Target, a PLAT domain-containing protein from Paenibacillus: MIKKFSAILLTGVLAMSLATSAYAANESLQVISEPGEDNTAGSISGQDKEGKFTFFTTQSGGLNYAKAAVLSSCGGAPIDLEIKGVGSITKAIKLSSSCTYKVRLWNETGGTAKAFLRNWE

Starting nanobody (VHH), numbered sequentially along its chain: EVQLVESGGGVVQPGGSLRLSCAASGFTFSRADLYWYRQAAGIERELIASIWDDGTINYVDSVKGRFTISRDNSENTMYLQMNSLRAEDTGLYYCAKYGFRPRSGTDTWSLDYYWGQGTLVTVSS

A model of the two together, with the target as the first chain:
Amino acid sequence: MIKKFSAILLTGVLAMSLATSAYAANESLQVISEPGEDNTAGSISGQDKEGKFTFFTTQSGGLNYAKAAVLSSCGGAPIDLEIKGVGSITKAIKLSSSCTYKVRLWNETGGTAKAFLRNWE
Amino acid sequence: EVQLVESGGGVVQPGGSLRLSCAASGFTFSRADLYWYRQAAGIERELIASIWDDGTINYVDSVKGRFTISRDNSENTMYLQMNSLRAEDTGLYYCAKYGFRPRSGTDTWSLDYYWGQGTLVTVSS
Repeated sequence: MIKKFSAILLTGVLAMSLATSAYAANESLQVISEPGEDNTAGSISGQDKEGKFTFFTTQSGGLNYAKAAVLSSCGGAPIDLEIKGVGSITKAIKLSSSCTYKVRLWNETGGTAKAFLRNWE
Repeated sequence: EVQLVESGGGVVQPGGSLRLSCAASGFTFSRADLYWYRQAAGIERELIASIWDDGTINYVDSVKGRFTISRDNSENTMYLQMNSLRAEDTGLYYCAKYGFRPRSGTDTWSLDYYWGQGTLVTVSS
């Protein structure tokens, strides 16, 4: 059974353009997870400067609980965020030009969760 | 329940080879980011290699060119092929999965590693 119903639409030409984005350029990604999903959507390079990691949950009729993390291809501890309820968090993080980064979004329950990562302020 | 079981460790001479396996269950293996760590006596665990669900691979400098990480999603198994082994490669080798874990005795959850029990690699003449 297919586990990835919705994430693919946001990454339409993503796989083909990874090789062409080796230069220092502004890049961003978005991950969407419905309740019970654990999704990721592509990766971006760093620029040796501050980027932004944004994570929010949306209204539901019940308990909201979700977590999101930025993971680096260079290893190390992920940078994570947690939301109980309906809310949003933005965190500044420095992204190295020698590493690529992805976001993984665990949505335990509640409404749709979304996360964004960009390699600039 | 998440389970990670390492195998393939043993005693080998310098310059020799070993292949470690990590059999996994209790999660969707094909969607997981997976790691090999090692721990020498008296030292903290150190990351040595990683492989993400999309096939992105990373090695620390001390093992580049000697170790190869791989995964077989049809068998729910990750591997570490270790060649040109050296005495400093001796240690307990763990596979690990990063993920969401409930903490017993609290209402809190955290992102943390799940660990196997480890498999011992001894490189000696």

Nothing here was measured: every structure and every effect on binding is a computed prediction.

## Variant 1: Tyr35 to Trp

Tyr35, in the binder's CDR1, was mutated to Trp. Against the target, this form was predicted to perform on a par with the parent sequence. Neither nanobody could be placed reliably on the target, so no contacts explained the result, and the larger ring was not kept.

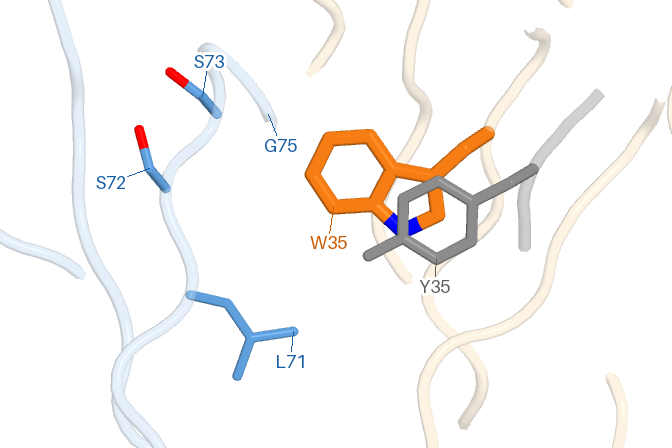
Tyr35 to Trp, with the old side chain gray, the new one orange, and target Leu71, Ser72, Ser73 and Gly75 blue. These views use one predicted model apiece and draw its polar contacts as dashes; the text goes by what most predictions agree on, which may be fewer bonds.

## Variant 2: Asp53 to Thr, Leu111 to Lys

With Asp53 to Thr in CDR2 and Leu111 to Lys in CDR3, the binder was predicted to underperform the parent sequence. The pair removed a negative charge and added a positive one, but the binding geometry remained uncertain and neither mutation could be blamed alone.

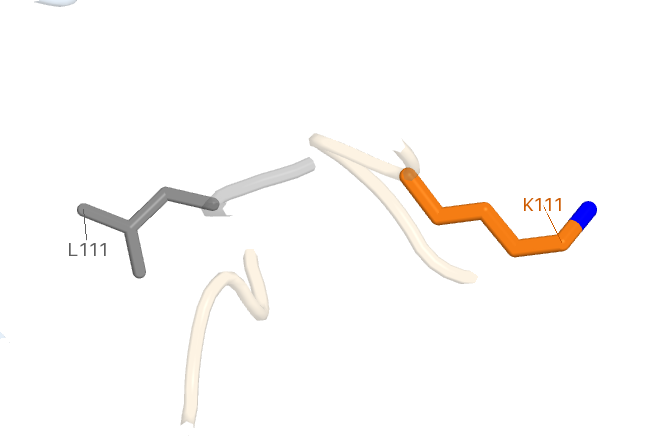
Leu111 to Lys, with the old binder overlaid on the new pose and no target residue near enough to draw.

## Variant 3: Ser110 to Thr

The modelled interaction with the target was essentially unaffected by Ser110 to Thr in CDR3. Threonine kept the hydroxyl and added a methyl group, but the binder still had no well-defined position.

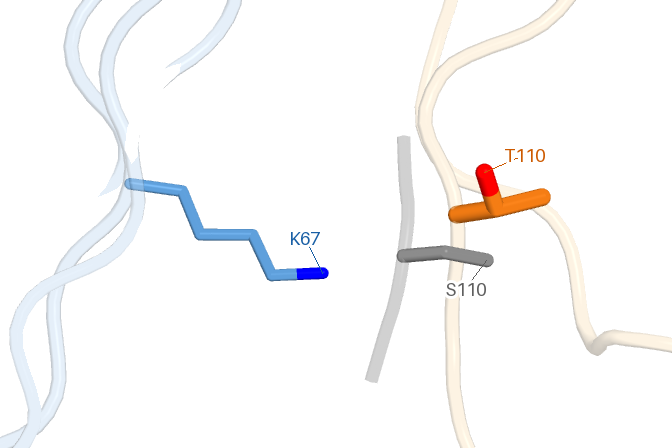
Ser110 to Thr beside target Lys67.

## Variant 4: Ser110 to Glu

After Ser110 to Glu, the nanobody was expected to bind much as before. A negative charge did no more than an extra methyl group to settle it on the target, and serine stayed.

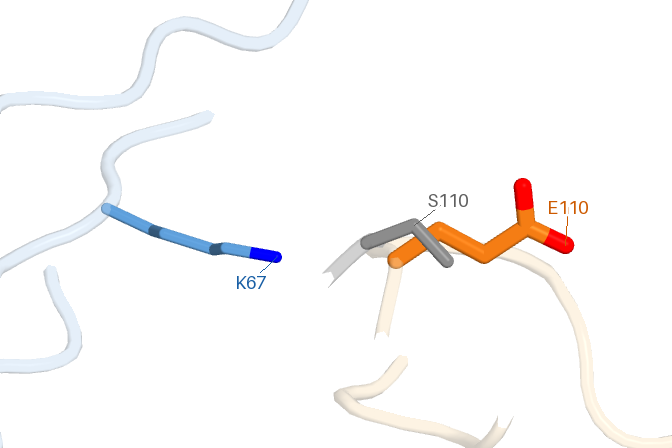
Ser110 to Glu beside target Lys67.

## Variant 5: Asp33 to Gln

Under Asp33 to Gln in CDR1, predicted binding was impaired. A short acid had become a longer, neutral amide, so charge or length may have mattered, although there were no trustworthy contacts to check this against.

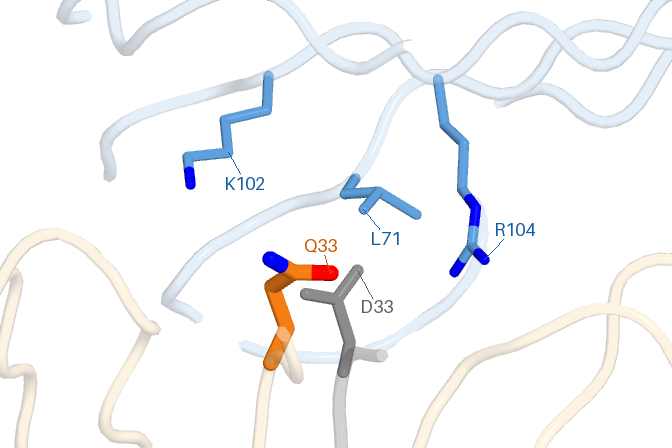
Asp33 to Gln with target Leu71, Lys102 and Arg104.

## Variant 6: Trp52 to Leu, Asp107 to Tyr

For the binder carrying Trp52 to Leu in CDR2 and Asp107 to Tyr in CDR3, the computed association was disfavored relative to the parent sequence. One loop lost an aromatic ring while the other traded a charge for one. Without a dependable model of the complex, the cause remained unknown.

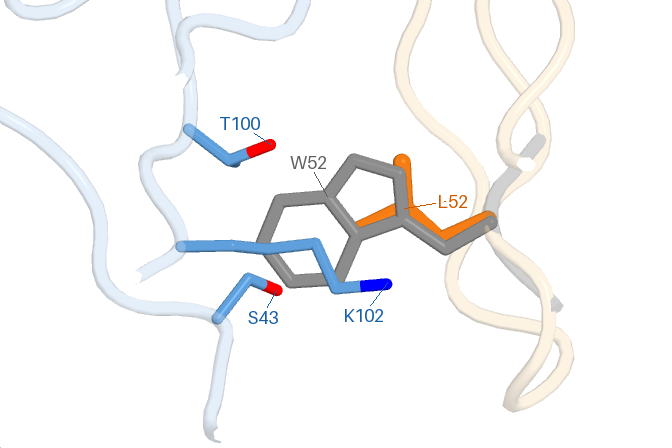
Trp52 to Leu, with the old binder overlaid on the new pose, near target Ser43, Thr100 and Lys102.

## Variant 7: Asn58 to Gln, Leu111 to Val

The form combining Asn58 to Gln in CDR2 with Leu111 to Val in CDR3 was predicted to perform about as well as the parent sequence. A longer amide and a smaller hydrophobic side chain left the binding mode unresolved, and the starting nanobody remained the parent.

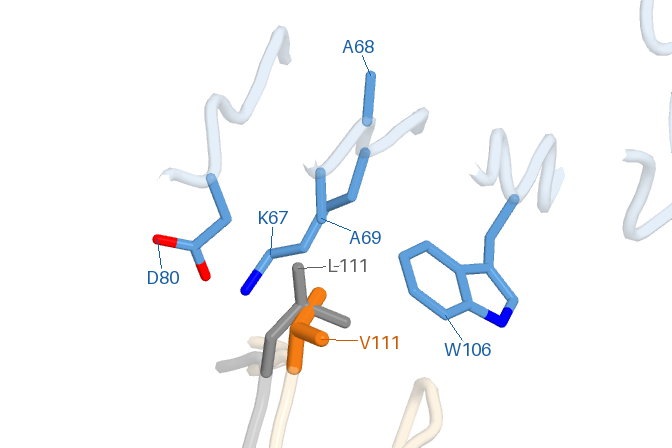
Leu111 to Val with target Lys67, Ala69, Asp80 and Trp106.

## Variant 8: Asn58 to His

With Asn58 to His in place, the binder was predicted to outperform the parent sequence. It now took up a well-defined position, with His58 resting against Ser73 and Cys74 in a target loop. The flat imidazole ring may have offered that loop a better packing surface than the amide of Asn or Gln. His58 was carried forward.

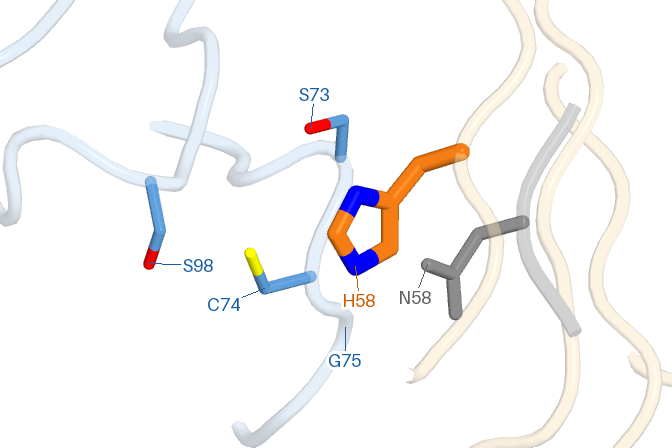
Asn58 to His with target Ser73, Cys74, Gly75 and Ser98.

## Variant 9: Asp53 to Thr

When Asp53 to Thr was made alone on the new parent, the modelled interaction suffered badly. Asp53 had formed salt bridges with Lys102 and Arg104, two basic residues on a target strand, and the variant could no longer be placed reliably. Neutral threonine cannot form such bridges, which probably explained the loss.

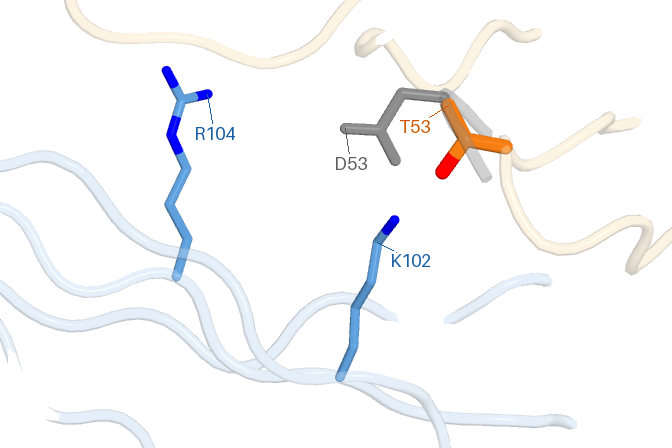
Asp53 to Thr with target Lys102 and Arg104.

## Variant 10: Ser50 to Arg

After Ser50 to Arg in CDR2, the nanobody was expected to bind far more loosely. Ser50 had hydrogen-bonded to the backbone of target Ser73, whereas arginine gave no clear binding mode. So close to the target's main chain, there was probably little room for a long, charged residue.

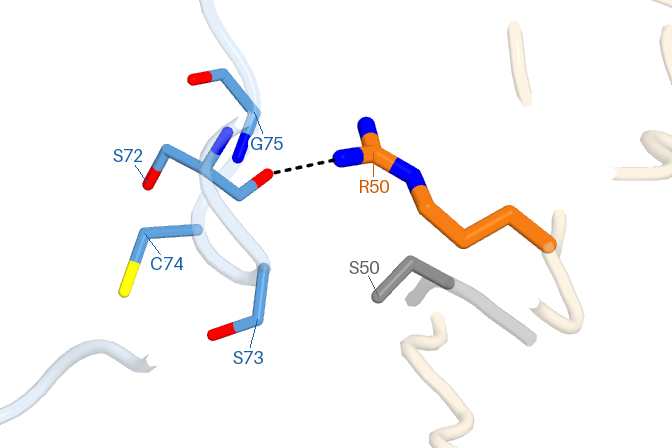
Ser50 to Arg with target Ser72, Ser73, Cys74 and Gly75.

## Variant 11: Ser50 to Asn

Under Ser50 to Asn, predicted binding was severely impaired, and the binder's placement again became uncertain. Asparagine can form hydrogen bonds, yet it did not stand in for serine at the backbone of target Ser73. Together with the arginine result, this suggested that the site needed a small side chain as well as a polar one.

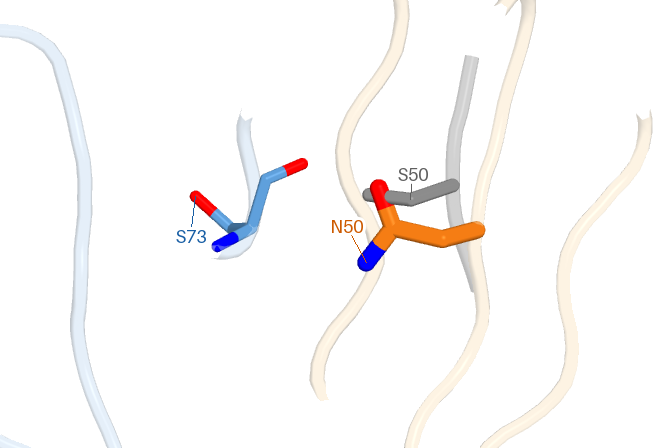
Ser50 to Asn beside target Ser73.

## Variant 12: Arg103 to Thr

For the binder carrying Arg103 to Thr in CDR3, the computed association was on par with the parent sequence. Arg103 had lain near target Lys67, another positive charge, while threonine made no consistent contact. Removing a like charge can help, but this repulsion may have been weak between two flexible side chains. Arg103 stayed.

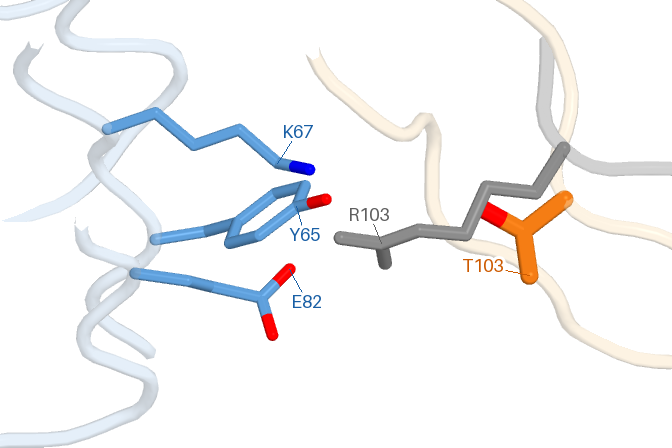
Arg103 to Thr with target Tyr65, Lys67 and Glu82.

## Variant 13: Tyr35 to Trp

Tyr35 to Trp was made again, now alongside His58, and this form was predicted to perform better than the parent sequence. Tyr35 had hydrogen-bonded to the backbone of target Ser72 and lain against Gly75, whereas Trp35 only grazed target Ser72, Ser73 and Gly75.

Those local contacts did not explain the gain, which may have arisen in CDR3. There, binder Tyr98 gained a hydrogen bond to target Asp80 and binder Phe100 met target Glu108, although binder Tyr113 lost its packing against target Gly76. Trp35 was kept. Its neutral result in the starting nanobody showed that a mutation's value can depend on the sequence around it.

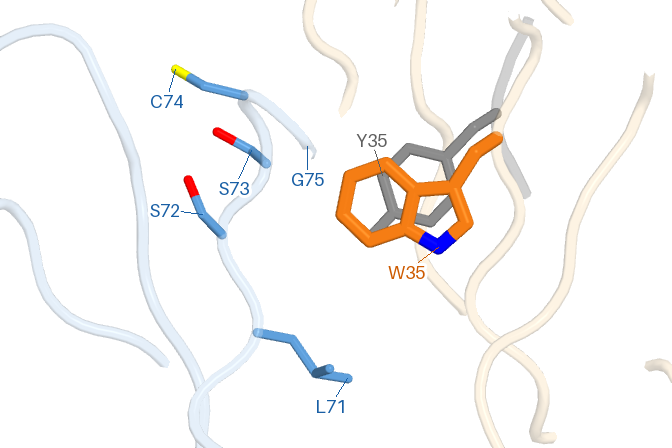
Tyr35 to Trp with target Leu71 through Gly75.

## Variant 14: Trp109 to Leu, Leu111 to Val

With Trp109 to Leu and Leu111 to Val in CDR3, the binder matched the parent sequence in the predictions. The backbone of Trp109 had hydrogen-bonded to target Tyr65 and Lys67; leucine kept the second bond and leaned on both residues. Val111 retained target Lys67 and Asp80 but lost Trp106.

Elsewhere, binder Trp35 and Ser50 gained contacts with target Ser72 and Ser73, while binder Asp53 lost its bridge to target Arg104 and binder Phe100 left target Glu108. Gains and losses apparently balanced, and the pair was not kept.

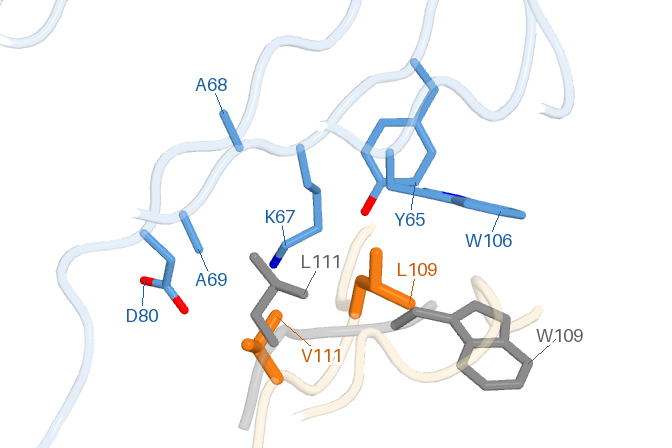
Trp109 to Leu and Leu111 to Val with target Tyr65, Lys67, Asp80 and Trp106.

## Variant 15: Thr56 to Ile, Leu111 to Val

When Thr56 to Ile in CDR2 was paired with Leu111 to Val, the modelled interaction suffered. Thr56 had sat against target Thr100, but isoleucine only brushed it and target Ser43. Val111 kept target Asp80 and exchanged Lys67 and Trp106 for Pro78.

Target Arg104 lost its salt bridge with binder Asp33 and its backbone hydrogen bond with binder Arg31. These losses may have outweighed the separation of the two arginines and new CDR3 contacts with target Glu82 and Lys84. Neither mutation's share could be isolated.

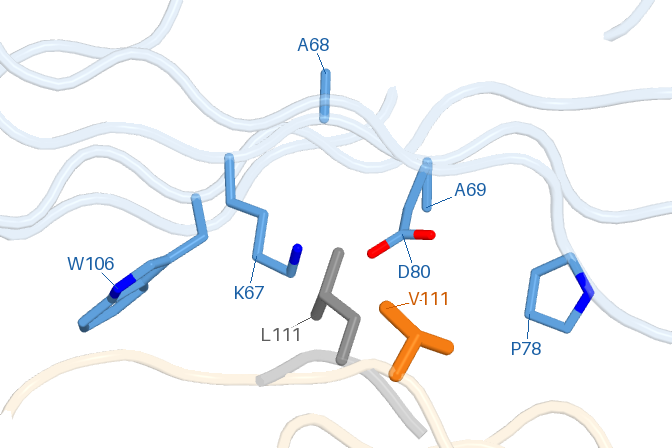
Leu111 to Val with target Lys67, Pro78, Asp80 and Trp106.

## Variant 16: Asp33 to Tyr, Asp53 to Glu

After Asp33 to Tyr and Asp53 to Glu, the nanobody was expected to bind much more weakly. Both aspartates had formed salt bridges with target Lys102 and Arg104, and without them no reliable complex emerged. Tyrosine replaced one charge with bulk, while glutamate held the other a carbon farther out. Either could have disrupted the cluster.

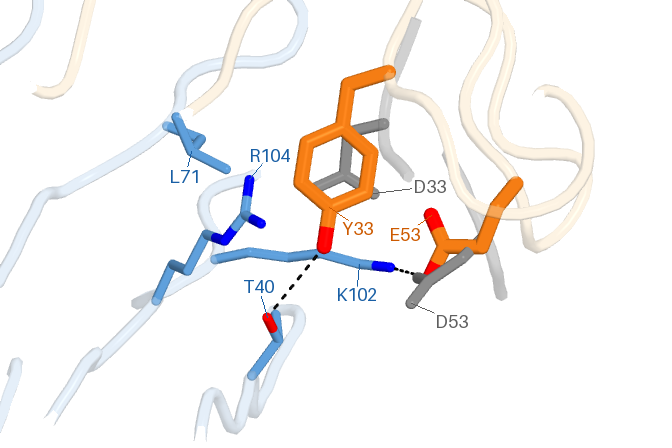
Asp33 to Tyr and Asp53 to Glu with target Thr40, Leu71, Lys102 and Arg104.

## Variant 17: Tyr98 to Phe, Leu111 to Val

Under Tyr98 to Phe and Leu111 to Val, both in CDR3, predicted binding was greatly improved. Tyr98 had contacted target Leu71, Pro78 and Trp106 and hydrogen-bonded to Asp80. Lacking the hydroxyl, Phe98 nestled against target Ala69, Leu71, Pro78 and Arg104. Val111 kept target Lys67 and Asp80 and traded Trp106 for Pro78.

Elsewhere, binder Asp33 and Ser50 gained packing against target Leu71 and Ser73, and binder Trp35 hydrogen-bonded to the backbone of target Ser72. Binder Leu47 and Phe100 lost contact with target Gly75 and Glu108, respectively.

The two smaller side chains may have let the binder settle more snugly on a largely nonpolar patch. Val111 had brought no gain with other partners, but Phe98 was never tried alone, so the credit belonged to the pair. Both entered the parent sequence.

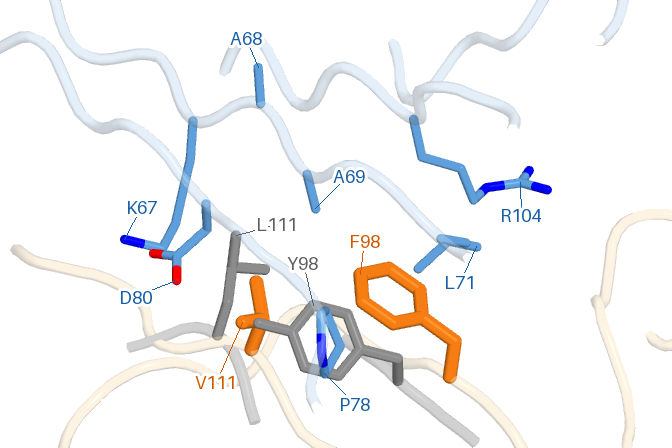
Tyr98 to Phe and Leu111 to Val with target Lys67, Ala69, Leu71, Pro78, Asp80 and Arg104.

## Variant 18: Tyr113 to Val

For the binder carrying Tyr113 to Val in CDR3, the computed association was strongly disfavored relative to the parent sequence. Tyr113 had hydrogen-bonded to the backbone of target Gly76 and rested on Pro78, and the variant had no settled position. Valine lacks both the hydroxyl and the ring, so it probably could replace neither contact.

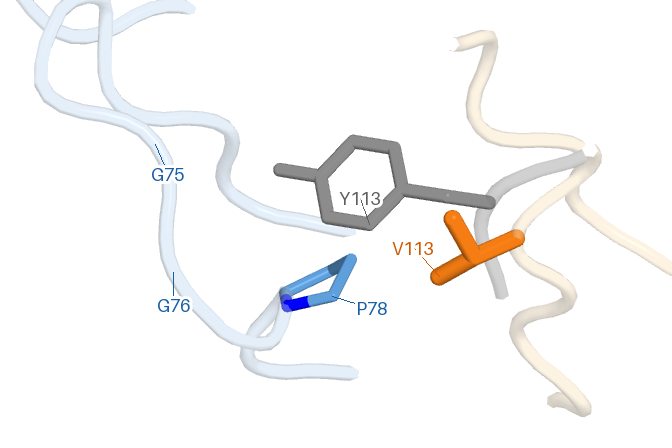
Tyr113 to Val, with the variant overlaid on the earlier design's pose, near target Gly75, Gly76 and Pro78.

## What the predictions favor

The best design was variant 17, which was predicted to bind far better than the starting nanobody. It carried Tyr35 to Trp, Asn58 to His, Tyr98 to Phe and Leu111 to Val.

Final sequence: EVQLVESGGGVVQPGGSLRLSCAASGFTFSRADLWWYRQAAGIERELIASIWDDGTIHYVDSVKGRFTISRDNSENTMYLQMNSLRAEDTGLYYCAKFGFRPRSGTDTWSVDYYWGQGTLVTVSS

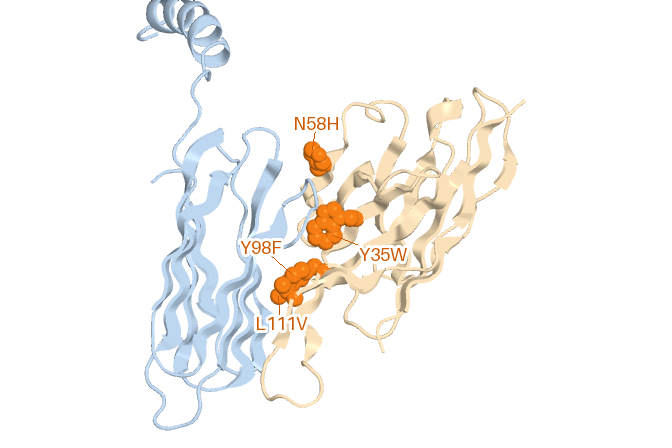
The whole final complex, with the target pale blue, the binder pale orange and the side chains that differ from the start as orange spheres.

Opposite target Lys102 and Arg104, the predictions favored short acids, the binder's Asp33 and Asp53. Along target Leu71 to Pro78, they favored rings and hydrogen bonds to the backbone, supplied by binder Trp35, His58 and Tyr113 and the small Ser50, with Trp52 spanning this stretch and the Lys102 strand. Around target Pro78, they preferred the binder's nonpolar Phe98 and Val111 together.

Binder position 103 tolerated threonine, and position 109 accepted leucine alongside Val111. The changes to avoid, by these predictions, were replacing the two aspartates, enlarging Ser50 and stripping Tyr113 of its ring and hydroxyl.